The starting design was a helical minibinder of 78 residues, set against a putative gamma-glutamylcyclotransferase from Reinekea blandensis.

Target sequence: MTESTMTHVFTYGTLMDAQIMADVCQARFQSTPATLSAFRRRRVVDEPYPAITPDASETVEGLLYTDVSLDALKRLDHFEGPLYDRQIVTVIDQQGQLQTAEAYVLRPENIAQLSDELWTLDWFQEQGRSLFVNEYRGFRDR

Starting binder sequence: QELSRAERRRALEAFLAWADAQLAILARFLPSFSEEEARELAEDIRESLEERFKNGESFREIYRDFNERLLEIVEENQ

All structures and effects described here came from computational prediction, and none was confirmed by experiment.

The binder lay with its first and third helices across several target strands and their neighboring loops. On helix 1, W18 rested against target A38, F39 and P54, and W18 and Q22 hydrogen-bonded to the backbone of target A38 and S37, respectively. Binder L26, F29, L71 and V74 covered a largely hydrophobic patch formed by target I88, I92, L98 and T100. On helix 3, Y63 met target P54, N67 hydrogen-bonded to target Q87 and I88, and R60 formed salt bridges with target D85 and E109.

The first design carried A14Q, at a helix 1 alanine that had no steady contact with the target. It was predicted to be a weaker binder than the start. It could not be placed on the target with confidence, leaving no contacts to explain the loss.

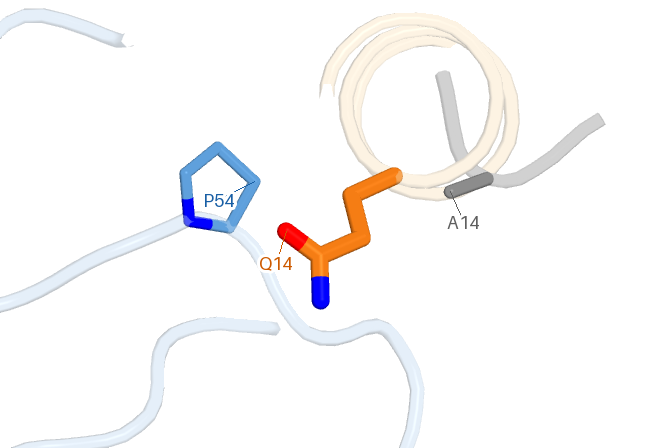
A14Q near target P54, with the old side chain in gray, the new one in orange and the target in blue. The close-ups each come from a single predicted structure, whose polar contacts are dashed; the text goes by what most predictions agree on, which may be fewer bonds.

E68V replaced a helix 3 glutamate that only grazed target I88. The mutation seemed neutral for predicted binding and was not kept. The valine found no steady partner and binder R60 lost its packing against target D85, so a hydrophobic side chain here apparently added nothing.

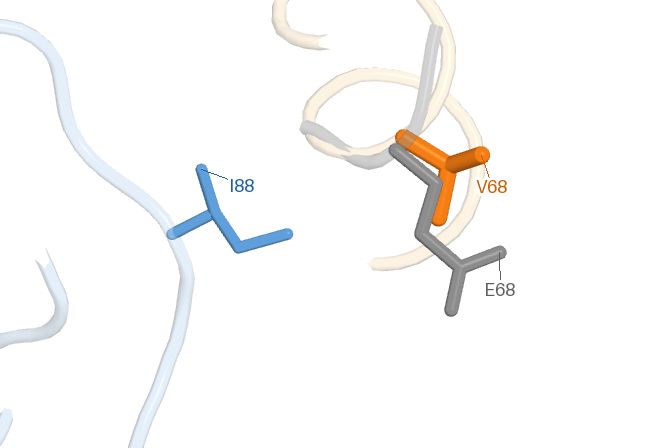
E68V beside target I88.

F29H changed the helix 1 ring that lay against target I92 and L98. The predicted hold on the target tightened, and this design became the current lead. Histidine kept both contacts, although binder N67 stopped packing against target I88. A smaller, more polar ring may suit the rim of a hydrophobic patch, but the contacts did not explain the gain.

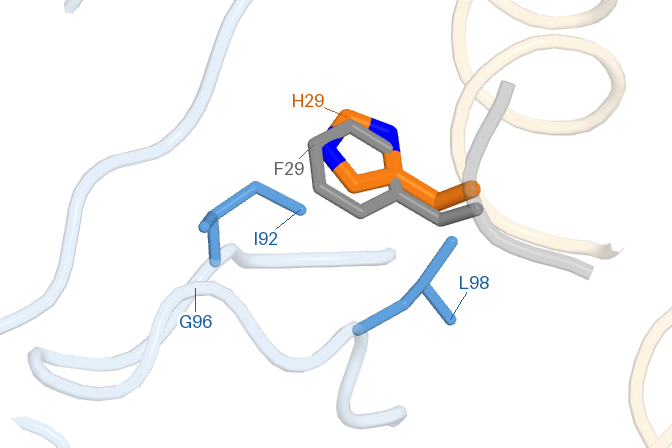
F29H with target I92, G96 and L98.

Next came Q22N+I25L+H29Y+R60N. Binder Q22 and I25 had touched target S37, H29 had covered target I92 and L98, and R60 had paired with target D85 while lying near the like-charged R107. The design was predicted to bind far more weakly than the current lead and had no reliable placement. Shortening Q22 could have cost its backbone hydrogen bond, but no single mutation could be blamed.

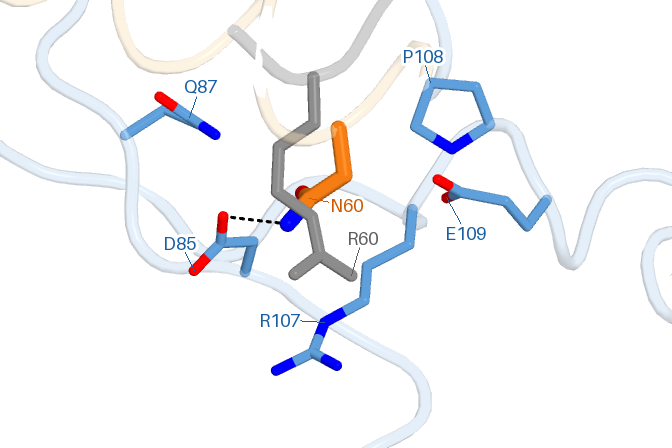
R60N among target D85, Q87, R107, P108 and E109.

A11R+A14Q+R60H altered two helix 1 alanines without steady contacts, along with the arginine between target D85 and R107. The combination appeared to help predicted binding and became the current lead. R11 and Q14 still had no steady partners, H60 just brushed target D85 and P108, and binder L71 left target T100. Relief of the repulsion from target R107 may have outweighed the lost salt bridge, though that was not isolated. A14Q, unfavorable alone, was tolerated in this company.

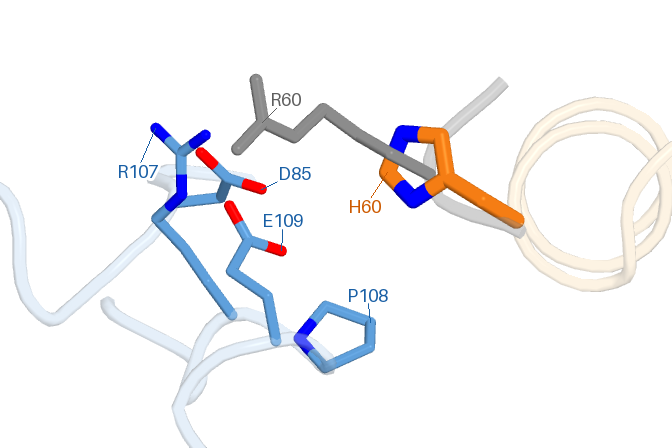
R60H with target D85, R107, P108 and E109.

In A21L+N67Y+V74L+Q78L, the outgoing A21 had sat against target A56 and V74 against target L98, while N67 and Q78 had hydrogen-bonded to the backbone of target I88 and L98. The modelled grip loosened greatly, and no trustworthy pose emerged. Added bulk at close contacts and the removal of hydrogen-bonding amides were both plausible causes.

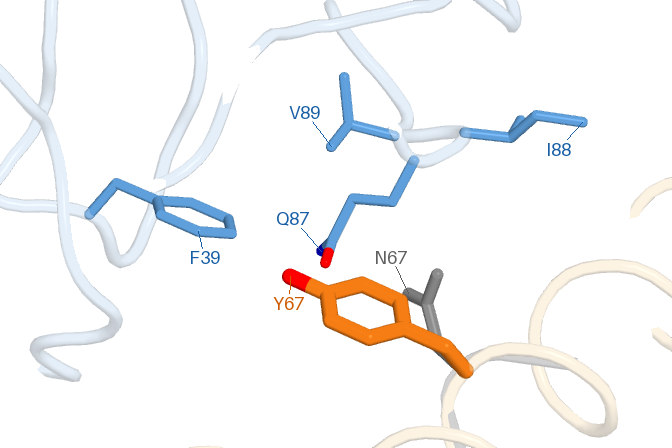
N67Y, overlaid on the earlier pose, with target F39, Q87, I88 and V89.

Y63Q took away the helix 3 ring that leaned on target P54. The design was expected to bind more weakly than the current lead. Glutamine scarcely reached the proline, although binder N67 gained a hydrogen bond to target Q87. Aromatic rings stack well on proline, and a flexible amide was probably a poor substitute.

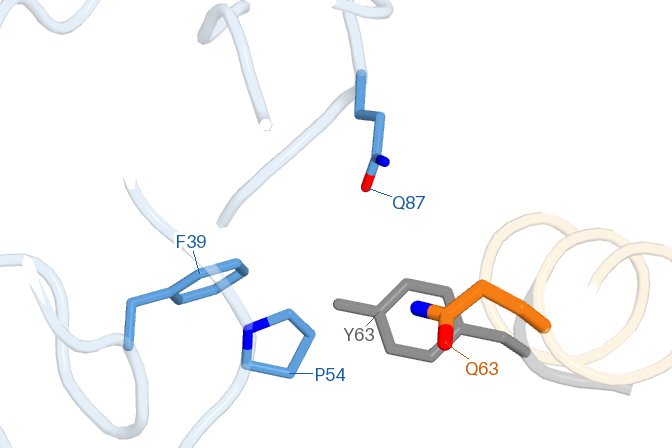
Y63Q with target F39, P54 and Q87.

W18M exchanged the tryptophan that covered target A38, F39 and P54 and hydrogen-bonded to the A38 backbone. It helped predicted binding greatly and became the current lead. Methionine gave up the hydrogen bond but touched the same residues. Binder L3, E7 and R11 now reached target E109, I111 and P108, respectively, while binder H29 and L71 lost target I92 and I88. The slimmer side chain probably let the start of helix 1 settle onto the target.

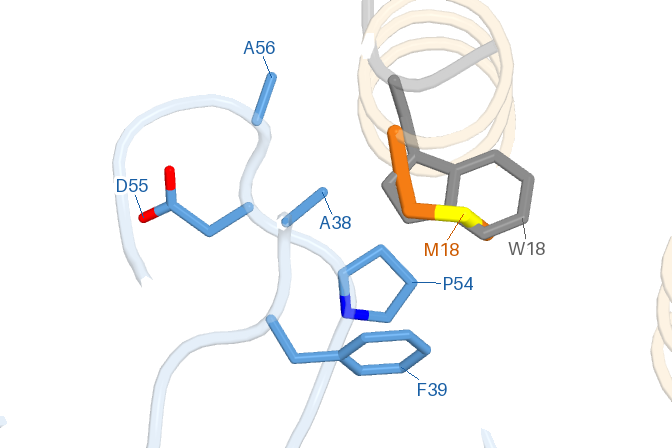
W18M with target A38, F39, P54, D55 and A56.

M18T then put threonine in place of that methionine, which lay against target A38, F39 and P54. The predicted hold loosened sharply, and the binder could no longer be placed reliably. Threonine branches at its beta carbon, which may have strained the helix or fitted this site awkwardly.

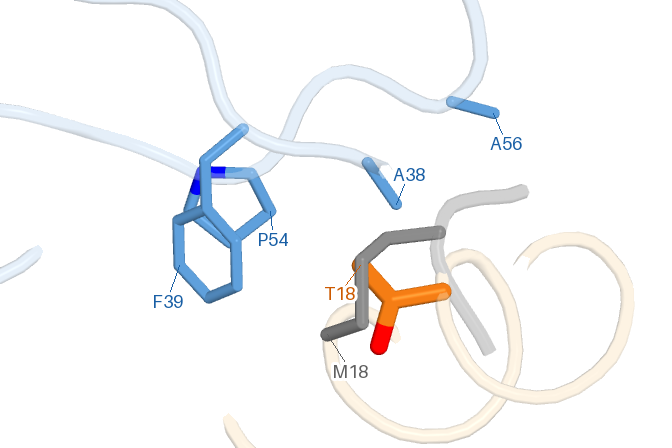
M18T with target A38, F39, P54 and A56.

Q14K+F15W+I25W+H60T followed. Binder Q14 and F15 had lightly touched target P54, I25 had skimmed target S37 and I92, and H60 had hydrogen-bonded to target D85. This was a far weaker predicted binder than the current lead, with no dependable pose. The tryptophans may have crowded helix 1 off the surface, but their effect could not be separated from the other mutations.

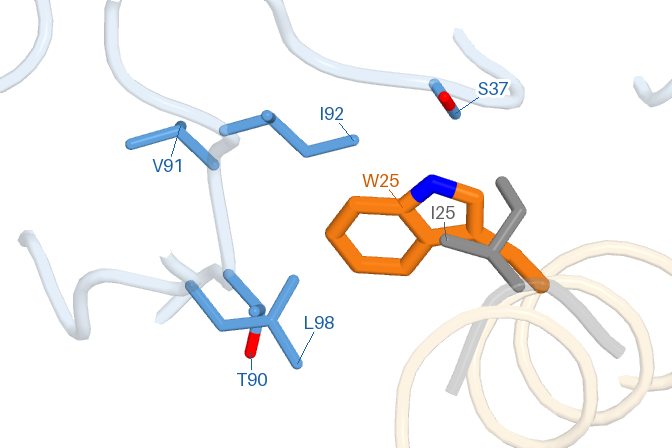
I25W with target S37, T90, V91, I92 and L98.

E7Q removed the charge from a helix 1 glutamate resting on target I111. It seemed to hurt predicted binding. Q7 had no steady contact, and binder A21, R64 and V74 lost their contacts with target A56, Q87 and L98. Isoleucine offers no charge to pair with, so the glutamate may have acted indirectly, perhaps by steadying its own arginine-rich helix.

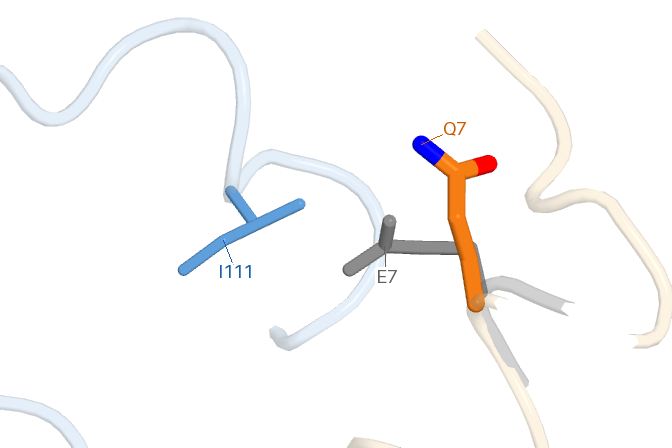
E7Q beside target I111.

Y63Q was tried again, now in the M18 background, where the tyrosine touched both P54 and Q87 of the target. The computed hold slackened greatly. Glutamine only grazed target R86 and Q87, and binder L3, E7 and A21 came away from target E109, I111 and A56. New contacts with target T90, I92 and T100 did not compensate, suggesting that the ring helped seat the whole binder.

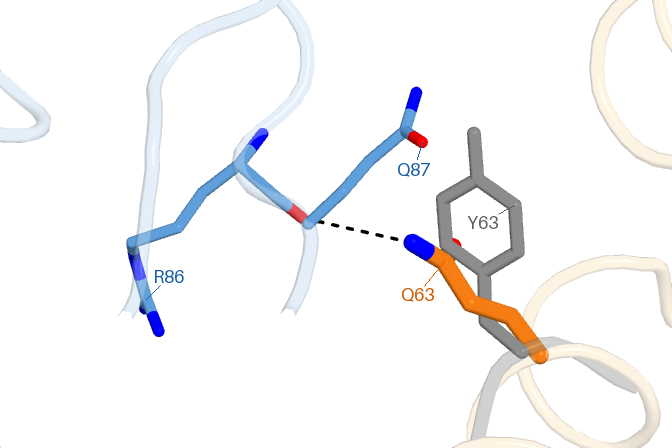
Y63Q with target R86 and Q87, the old binder overlaid on the new pose.

N67K replaced the helix 3 asparagine that lay against target I88 and hydrogen-bonded to its backbone. The design was predicted to bind far more weakly than the current lead. Lysine still touched I88 and formed a salt bridge with target E102, but the backbone bond was gone and the binder shifted, losing contacts with target I111 and A38. A short amide bonded to a strand probably fixed the alignment in a way that a long, mobile lysine could not.

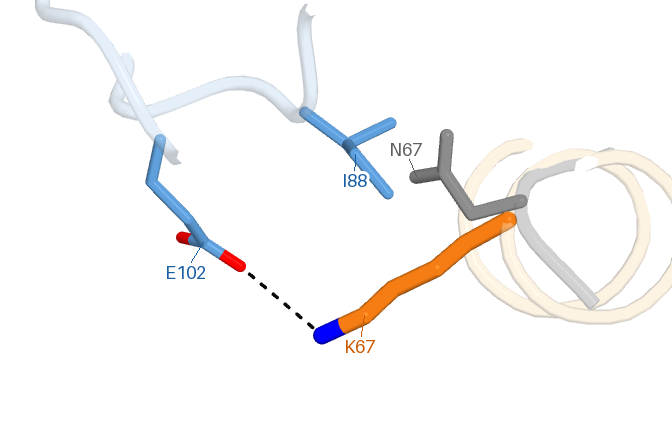
N67K with target I88 and E102, the old binder overlaid on the new pose.

E68A trimmed the glutamate at the fringe of target I88. It appeared to harm predicted binding. Alanine made no steady contact, and binder L30, H60 and R64 lost interactions with target L98, D85 and Q87, despite gains at target I92 and T100. Since valine had been neutral here in an earlier background, a simple need for negative charge seemed unlikely, and the cause remained unclear.

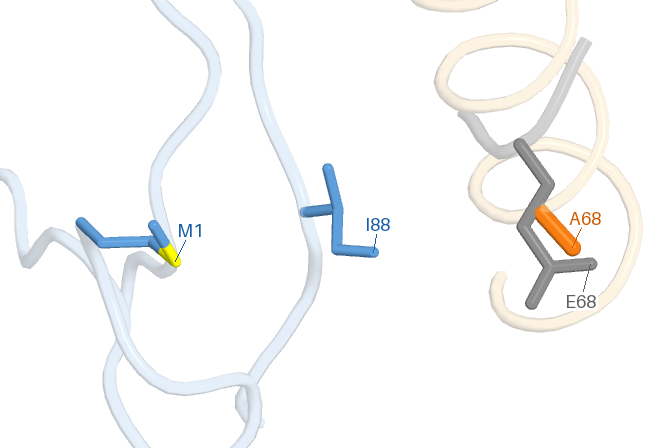
E68A with target M1 and I88.

Q1N+M18S+E57A+L70V changed the methionine on target A38, F39 and P54, together with peripheral residues: binder Q1 and L70 had brushed target E109 and T90, and loop residue E57 had no steady partner. The predicted hold tightened, making this the current lead. Serine restored the hydrogen bond to the target A38 backbone and kept P54, while binder Q14 and F15 closed in on that proline, Q14 also bonding to its backbone. The other mutated positions gained no contacts, and binder Q22 and R64 lost hydrogen bonds. A small, unbranched serine may have allowed a closer approach where threonine had not, but it was never tested alone.

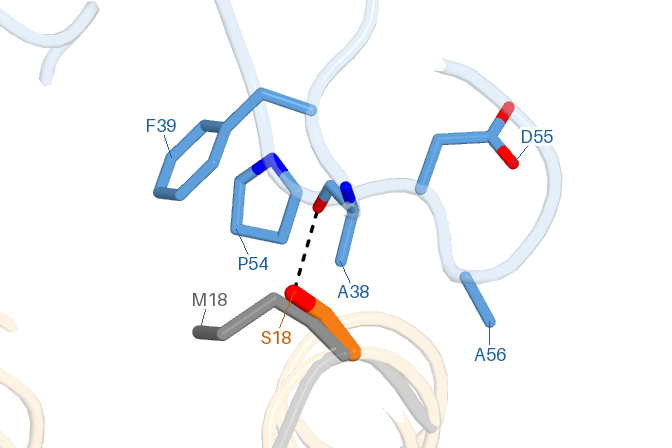
M18S with target A38, F39, P54, D55 and A56.

A21L, this time by itself, enlarged the helix 1 alanine that sat against target A56. It was a far weaker predicted binder than the current lead and yielded no credible pose. The helix probably passed too close to this target loop to admit leucine, which could also account for the earlier combination containing A21L.

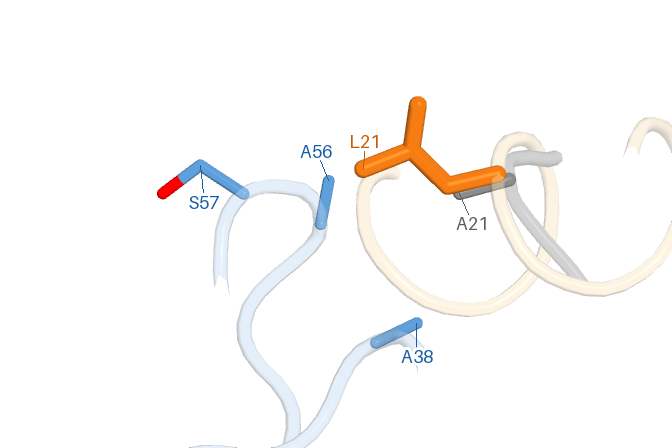
A21L, overlaid on the earlier pose, with target A38, A56 and S57.

In L3N+H29V+H60N, binder L3 had touched target E109, H29 had spanned target I92 and L98, and H60 had hydrogen-bonded to target D85 and Q87. The mutations seemed to hurt predicted binding badly. N3 lost its contact, V29 reached only L98, and N60 merely skimmed its neighbors. Binder Q78 also lost its bond to the target L98 backbone. Each replacement engaged less than its predecessor, so the damage may have been shared.

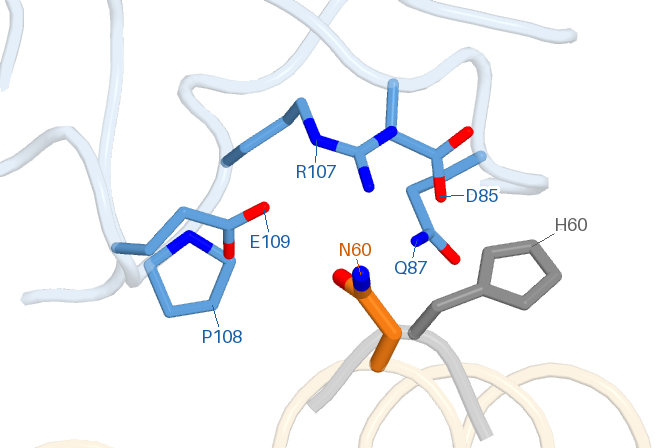
H60N with target D85, Q87, R107, P108 and E109.

The best design overall was therefore the one produced by Q1N+M18S+E57A+L70V. Relative to the start it carried Q1N+A11R+A14Q+W18S+F29H+E57A+R60H+L70V, and it was predicted to bind far better, with a confidently modelled interface.

Final binder sequence: NELSRAERRRRLEQFLASADAQLAILARHLPSFSEEEARELAEDIRESLEERFKNGASFHEIYRDFNERVLEIVEENQ

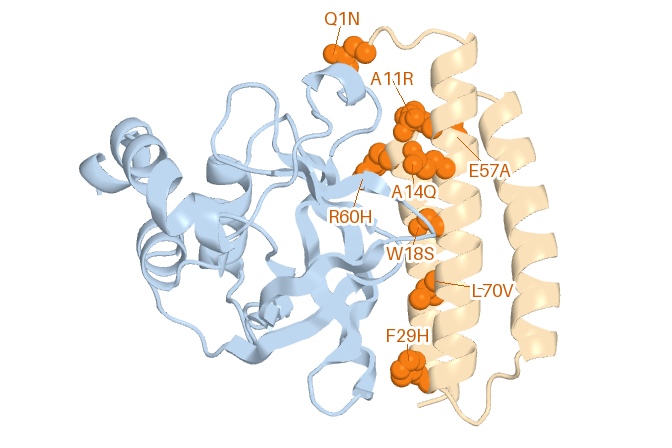
The final complex, with the target in pale blue, the binder in pale orange and the side chains that differ from the start as orange spheres.

The predictions favored a binder whose first helix lay close along the target. That meant alanine at binder position 21, against target A56, and a slim, unbranched side chain at 18, either methionine or, in combination, serine. Target P54 was a hub, surrounded by binder Q14, F15, S18 and the aromatic Y63. Binder L3, E7 and R11 extended the interface over target E109, I111 and P108, with glutamate preferred to glutamine at 7.

On helix 3, the predictions favored asparagine at 67 for its bond to the target I88 backbone. The best designs also had histidine at 60, which came to bond with target D85 and Q87, although its contribution was never isolated. Target I92 and L98 suited a histidine ring at binder position 29, with L26 and L30 adding hydrophobic cover on L98.

The changes to avoid, by these predictions, were leucine at binder position 21, threonine at 18, loss of the ring at 63, alanine at 68, and trading the backbone hydrogen bond at 67 for a salt bridge.